Designing a minibinder against a D-isomer specific 2-hydroxyacid dehydrogenase catalytic domain-containing protein

A lysine on a helix, next to an exposed strand edge, was the landmark of this site. The target was a D-isomer specific 2-hydroxyacid dehydrogenase catalytic domain-containing protein, possibly just one domain of it, and its partner was a 65-residue minibinder. All structures and outcomes here were computed predictions, and none came from an assay.

Target sequence: MKVIAYNIKPDEKEWLALANYKKHEITIIANSLTADTLSFATGKEALLVFNNDVLTAEIITGLQSLGIKYIATSSFETDHLDLNAAGAAGMKIANVPLTEIARNPELRMQQVIKNLDQWAAGKCVGKACCCQNNCGVAKVLK

Starting binder: STSYYFKFKQVGNDVIVYVYRIEDDTELATIINYDDDDDDDYDYYDVEFFDGGRLRRRRVRRRRR

Co-folded model of the target and the binder:
């Protein structure tokens, strides 16, 4: 799957590469994700999001128009994502479980890749399964 | 046309490709690519990066170890 991420830390790049196992083509842009850098997501299917980027409804609408179908965050928290906008756009979202996985950067990257793998296999992923096409309201995940 | 240079780092089964601008050594992108190469002598990496408001695309060849 063709994947894009913006402005992630050097160790995160290495843990992501270690977990990837040659499965996905991952492009990491040195810039932060903004309206000015949004267009670089053209031709990509999935976005990886870290807590540094805030995905407003405007950004999400732009991602939809570029063909982004999947958003995977490396965190349990989804406060930086407008889940309602993503649901209205028909996007699928996945987070990381609130367990020891969320506290370990290497395990977080493994989970991010697993979420991408399951989408590539046409599966619904994690507690974010409610983000199917008709899921317009984010629910509190337990 | 050597406006850019590339660095490679092996991490597990993946290769990280770093993309830099020659003029000022600015890091432009990092690519974690799947190598789908059938050539026994060389690995090929498709890199994409953003420079001057424009998308750039290169295929980088690296001799297999």
């Amino acid at each position: 799957m063709k994947v894009i991420a913006y402005n992630i830390k050097p160790d995160e790049k290495e843990w992501l590469a270690l977990a990837n196992y040659k499965k996905h083509e991952i492009t990491i842009i040195a810039n932060s994700l903004t309206a000015d850098t949004l267009s670089f997501a053209t031709g990509k299917e999935a976005l990886l999001v870290f807590n540094n980027d805030v995905l407003t409804a405007e950004i999400i609408t732009g991602l939809q128009s570029l063909g982004i179908k999947y958003i995977a965050t490396s965190s349990f928290e989804t406060d930086h994502l407008d889940l309602n906008a993503a649901g209205a756009a028909g996007m699928k979202i996945a987070n990381v479980p609130l367990t020891e996985i969320a506290r370990n950067p290497e395990l977080r990257m493994q989970q991010v890749i697993k979420n991408l793998d399951q989408w590539a296999a046409g599966k619904c992923v994690g507690k974010a399964c409610c983000c199917q096409n008709n899921c317009g309201v984010a629910k509190v995940l337990k | 046309s050597t406006s850019y240079y590339f660095k490679f780092k092996q991490v597990g089964n993946d290769v990280i490709v770093y993309v830099y601008r020659i003029e000022d050594d600015t890091e432009l992108a990092t690519i974690i690519n799947y190598d789908d190469d059938d050539d026994d002598d060389y690995d090929y990496y498709d890199v994409e990066f953003f420079d001057g408001g424009r998308l750039r695309r290169r295929r980088v060849r690296r001799r297999r170890r």

In the starting model that lysine, target K13, formed a salt bridge with binder E27 and a hydrogen bond with binder T30. The binder's third strand paired with the target's edge, joining the backbones of binder L28, T30 and I32 to target A30, I28 and I26. Its first two strands covered the helix around target A17, while binder E48 and F50 reached target K44 and F40.

A script chose the swaps, all in the binder. Each mutant was built from and compared with the best design so far, the incumbent.

1. The first mutant combined D14→L and A29→G. D14 had rested against target A17 and hydrogen-bonded to target N20 and the backbone of Y21 and K22; A29 had only grazed target I28 and A30. The calculation strongly disfavored the pair, and no reliable complex emerged. Leucine cannot make those side-chain hydrogen bonds and glycine tends to loosen strands, so either could have been responsible.

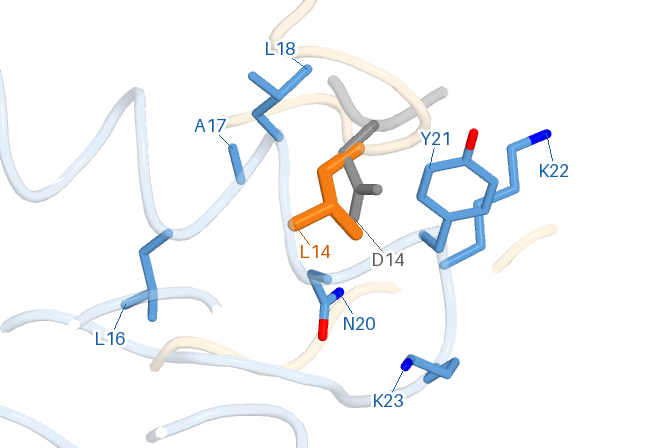
D14→L laid onto the earlier pose near target N20, Y21 and K22, with the old side chain gray, the new one orange and target residues blue. Each close-up shows one of several predicted models, with close polar atoms joined by dashes; only those that persist from model to model count as bonds in the text.

2. I31→V shortened a third-strand residue that had lightly brushed target I26 and T27. Predicted binding was essentially unchanged, and the starting design stayed. Valine made the same light contacts, suggesting that the extra methyl group had contributed little.

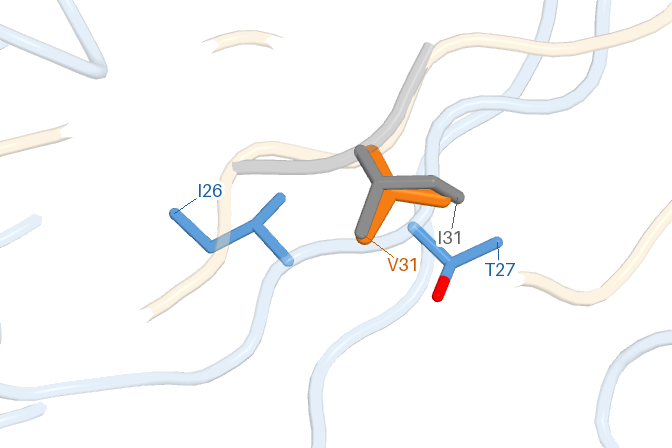
I31→V beside target I26 and T27.

3. I16→L reshaped a second-strand side chain that had lain against target E14 and A17. The swap was predicted to improve binding and became part of the incumbent. Leucine sat against target K13 and A17, and binder I32 gained contact with target I26. Moving the branch point outward may have let the sheet settle better against the helix.

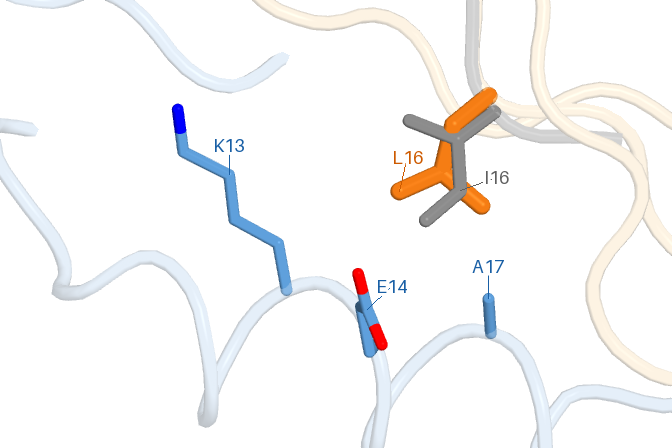
I16→L with target K13, E14 and A17.

4. L16→S, E27→Y and T30→M altered the binder's surroundings of target K13. L16 had touched that lysine and target A17, E27 had supplied the salt bridge, and T30 the hydrogen bond. Binding was predicted to weaken sharply, with no trustworthy pose. Losing nonpolar, charged and polar contacts together was probably too much, though their shares could not be separated.

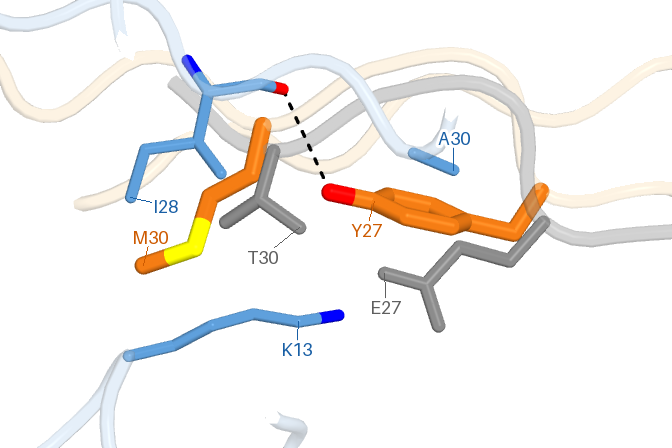
T30→M and E27→Y with target K13, I28 and A30.

5. T30→K alone replaced the threonine that had hydrogen-bonded to target K13 and nestled against target I28. It was heavily disfavored by the calculation, which could not place the binder with confidence. A long, positive side chain beside the target lysine likely brought crowding and repulsion where a small hydroxyl had fitted.

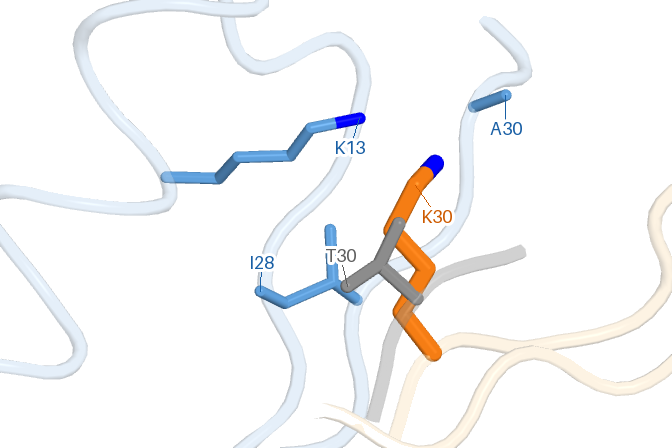
T30→K with target K13, I28 and A30.

6. V11→I, A29→V and T30→A came together. V11 had contacted target E14, A17 and L18, A29 had skimmed the target strand, and T30 had bonded to target K13. The mutant was predicted to impair binding and was dropped. I11 kept the same partners, and V29 gained firmer contact with target I29. Binder A30 retained the backbone pairing with target I28 but not the bond to the lysine, and binder L28 lost its backbone bond to target A30. The missing hydroxyl was a plausible cause, but was not tested alone.

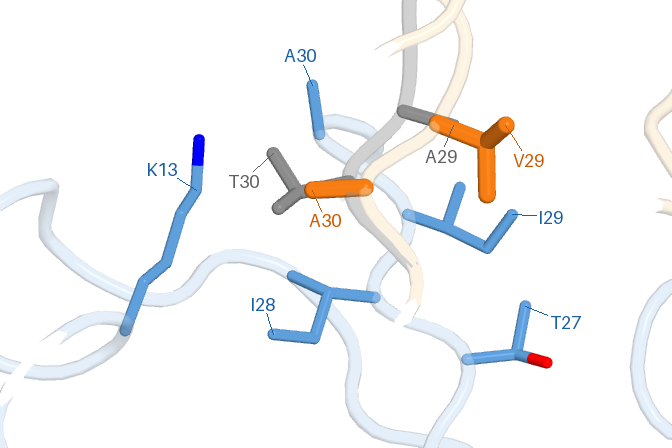
T30→A and A29→V near target K13, I28 and I29.

7. This mutant carried V11→I, L16→E and L28→K. V11 and L16 had both covered target A17, and the backbone of L28 had paired with target A30. Predicted binding fell steeply, leaving no dependable complex. One suspect was the glutamate, which put a charge over a nonpolar patch close to target E14.

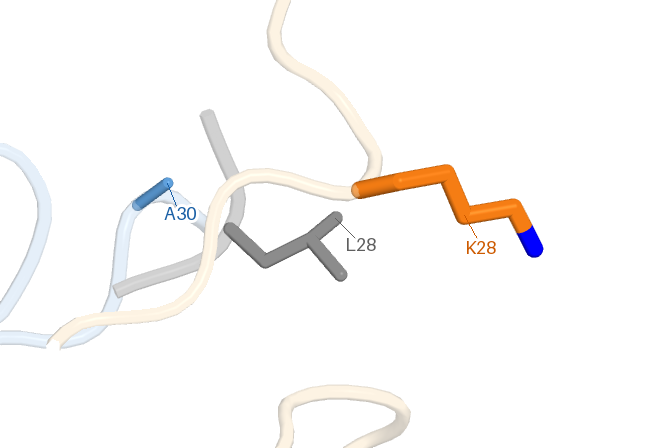
L28→K laid onto the earlier pose beside target A30.

8. A29→G and F49→L changed residues with only glancing contacts, A29 to target I28, I29 and A30, and F49 to target I29 and F40. The calculation strongly disfavored them and found no convincing pose. Those faint contacts did not explain the loss. Glycine, also present in mutant 1, may have destabilized the pairing strand.

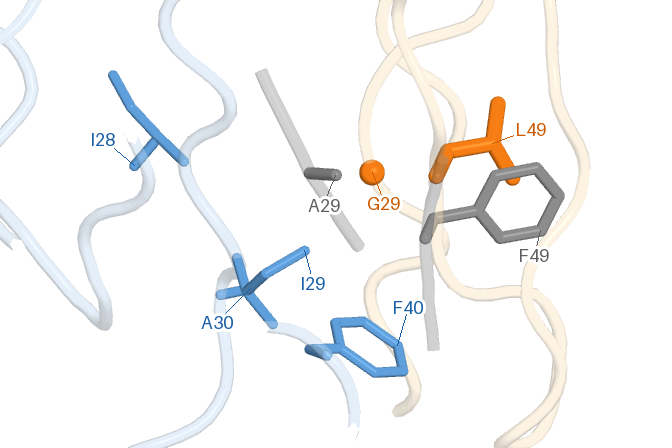
A29→G and F49→L laid onto the earlier pose near target I28, I29, A30 and F40.

9. E23→S and Y34→P both lay in binder loops. E23 had made no lasting target contact, while Y34 had leaned on target K22. The pair was predicted to strengthen binding and was carried forward. P34 just reached target E25, and binder D35 gained a backbone hydrogen bond to that residue, although binder D14, L16 and I32 lost contact with target A17, K13 and L16, respectively. Proline may have set the loop in a better shape, but the serine could also have helped.

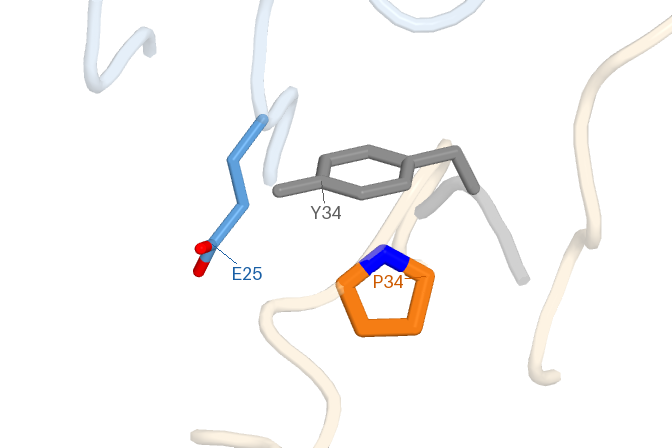
Y34→P near target E25, with the old binder laid onto the new pose.

10. T2→I, N13→E and D35→P were also loop swaps. T2 had lacked a steady partner, N13 had touched target Y21 and K22, and D35 had bonded to target E25. Favored by the calculation, this mutant became the incumbent. I2 remained unengaged, E13 kept the same neighbors, P35 rested on target E25, and binder D14 gained packing against target Y21. A stiffer loop or a negative charge near target K22 might have helped, though no salt bridge appeared there.

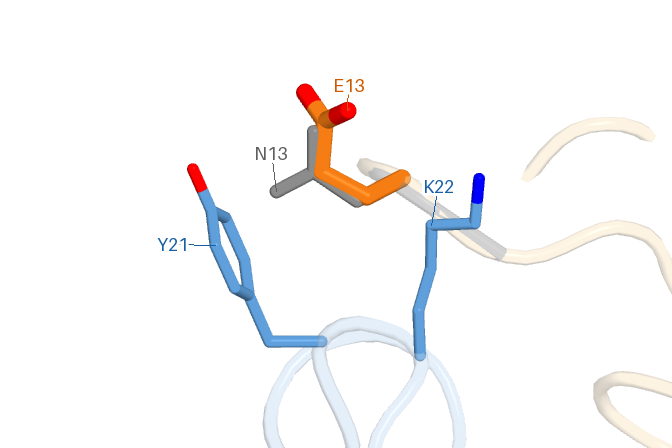
N13→E beside target Y21 and K22.

11. V11→N put an amide on the first strand, where valine had fitted against target E14, A17 and L18. It was predicted to impair binding severely. Asparagine hydrogen-bonded to the backbone of target E14 and still touched A17, but no longer covered L18. The backbone bond between binder L28 and target A30 also disappeared. The new polar bond apparently could not repay the lost nonpolar packing.

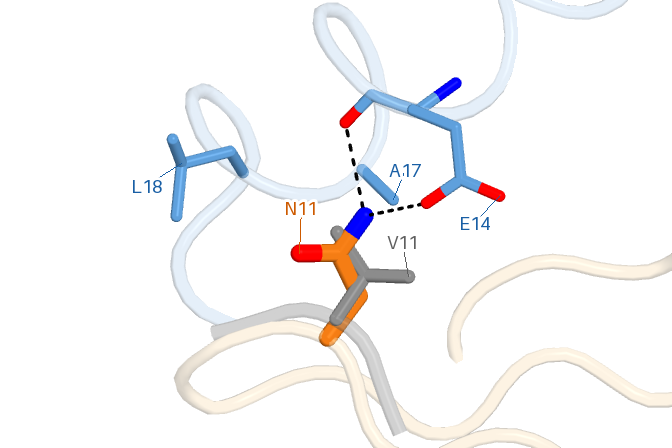
V11→N with target E14, A17 and L18.

12. K9→E, E13→R and N33→D each changed a charge. K9 had formed a salt bridge with target E14, E13 had adjoined target Y21 and K22, and N33 had hydrogen-bonded to the backbone of target K22 and H24. Binding was predicted to weaken greatly, and the pose became uncertain. Both reversals set like charges together, and aspartate lacks asparagine's side-chain hydrogen-bond donor, so any of these could have mattered.

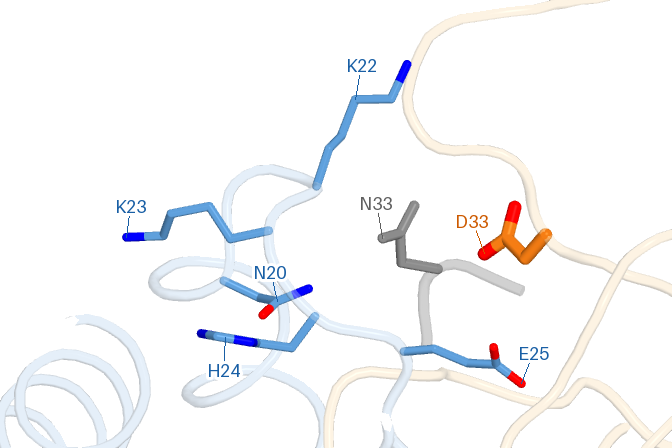
N33→D laid onto the earlier pose near target K22, H24 and E25.

13. D14→Y was paired with I31→V. D14 had bonded to target N20, Y21 and K22 at the helix end, whereas I31 had brushed target E25, I26 and T27. The calculation heavily disfavored the mutant and gave no reliable placement. Since I31→V had been neutral in an earlier background, the likelier cause was a bulky ring displacing the aspartate's hydrogen bonds.

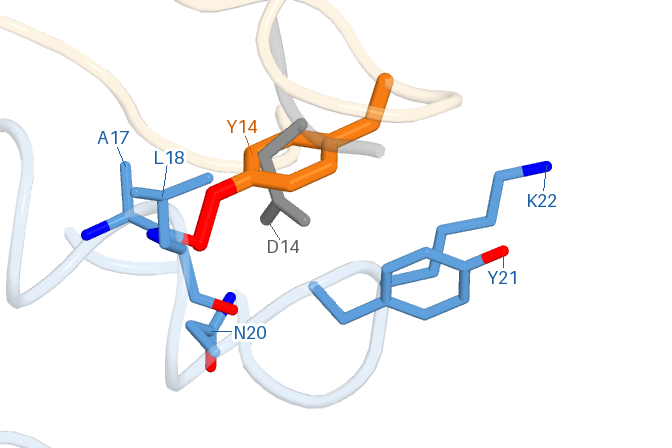
D14→Y near target N20, Y21 and K22.

14. N33→I and P35→I removed the amide that had held the backbone of target K22 and H24, and the proline that had lain on target E25. A large loss of binding was predicted. I33 merely grazed target E25 and I35 target K22, while binder D14 lost packing against target Y21 and K22. The grip on this target loop seemed to loosen, despite added contacts along the helix.

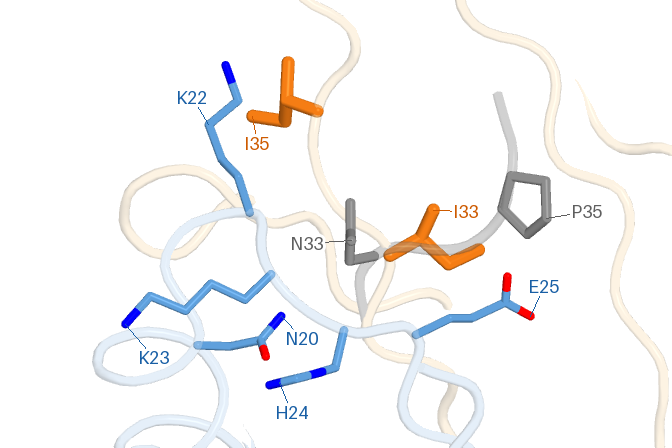
N33→I and P35→I near target K22, H24 and E25.

15. A29→W enlarged a third-strand residue that had scarcely met target I28 and A30. The swap was strongly disfavored by the calculation, with no credible complex. Tryptophan probably did not fit beside the paired strands; light contact need not mean spare room.

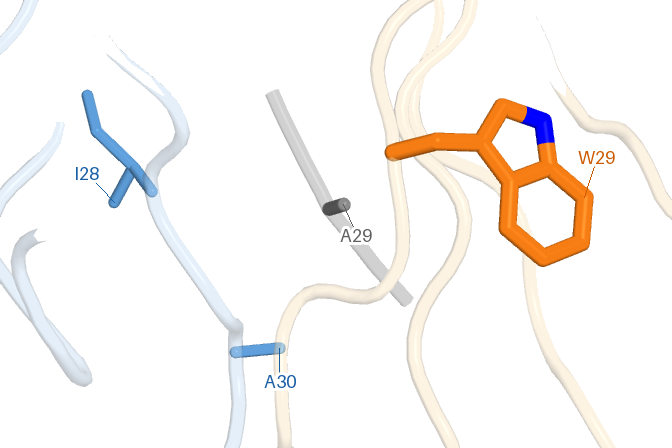
A29→W laid onto the earlier pose near target I28 and A30.

16. E13→N and L16→I restored starting residues, alongside T30→S. E13 had touched target Y21 and K22, L16 target A17, and T30 target K13 and I28. The combination was predicted to impair binding greatly and yielded no secure pose. Serine keeps a hydroxyl, so threonine's methyl group and strand preference may have mattered, but the reversions confounded that reading.

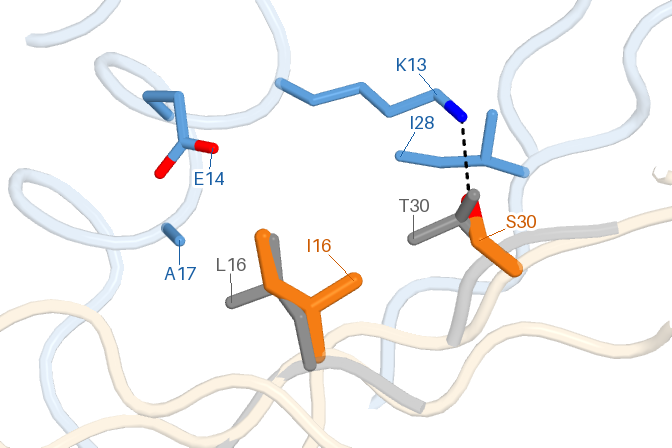
T30→S and L16→I with target K13, E14, A17 and I28.

17. Y18→F removed the hydroxyl from a second-strand residue on the fringe of target K13 and E14. The calculation showed no real preference, so the incumbent stayed. Phenylalanine made no persistent target contact, suggesting that the hydroxyl had been dispensable.

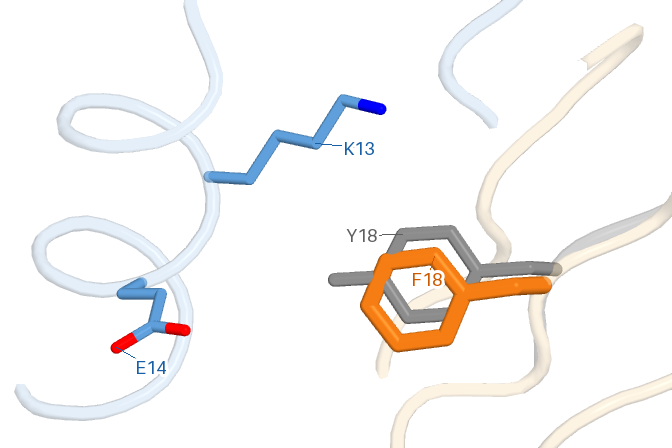
Y18→F near target K13 and E14.

18. This mutant combined D14→S, N33→T and V60→A. D14 and N33 had both hydrogen-bonded to the loop around target K22, while V60 had no steady contact. Binding was predicted to weaken substantially. S14 bonded to the backbone of target A17 and Y21 but lost target N20 and K22, T33 only skimmed target E25, and A60 stayed unengaged. The shorter polar side chains likely could not reproduce the original network.

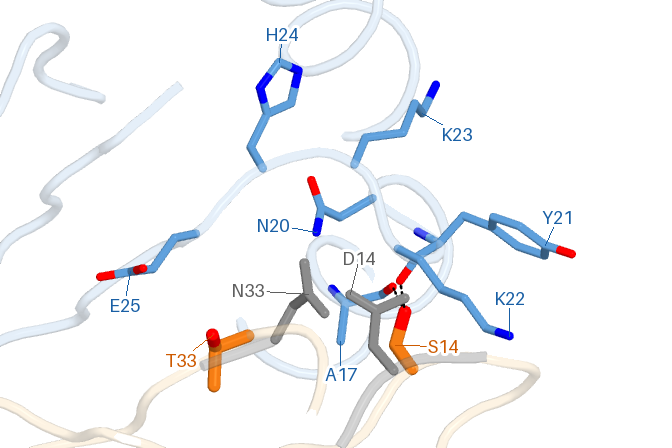
D14→S and N33→T near target A17, N20, Y21, K22 and E25.

The best design was mutant 10, carrying T2→I, N13→E, I16→L, E23→S, Y34→P and D35→P. It was predicted to bind far better than the start, with a confidently modelled interface.

Final binder: SISYYFKFKQVGEDVLVYVYRISDDTELATIINPPDDDDDDYDYYDVEFFDGGRLRRRRVRRRRR

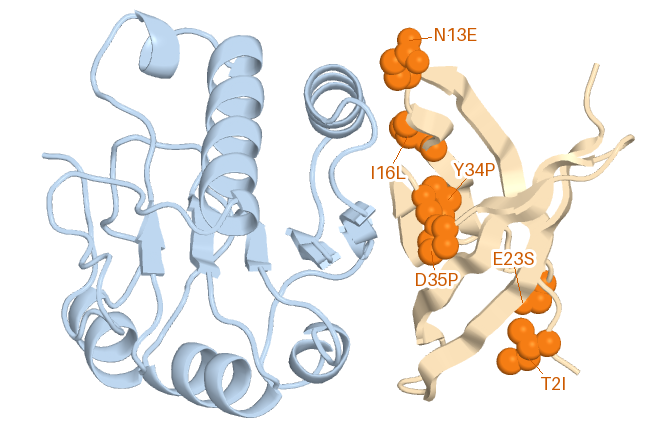
The whole final complex, with the target pale blue, the binder pale orange and side chains that differ from the start as orange spheres.

Overall, the predictions favored a binder strand paired with target I26, I28 and A30, with alanine at binder position 29 and threonine at 30 to meet target K13. Over target A17 they favored nonpolar side chains, namely binder V11, L16 and I32. Around target K22 they favored the hydrogen bonding of binder D14 and N33; prolines at binder 34 and 35 came with gains but were never isolated. Salt bridges from binder K9, E27 and E48 to target E14, K13 and K44 persisted, as did binder F50 against target F40, though none was tested alone. Binder positions 18 and 31 tolerated conservative trimming. The clearest things to avoid in the binder were asparagine at 11, tryptophan at 29 and lysine at 30, and every combination that replaced D14 or N33 was also strongly disfavored.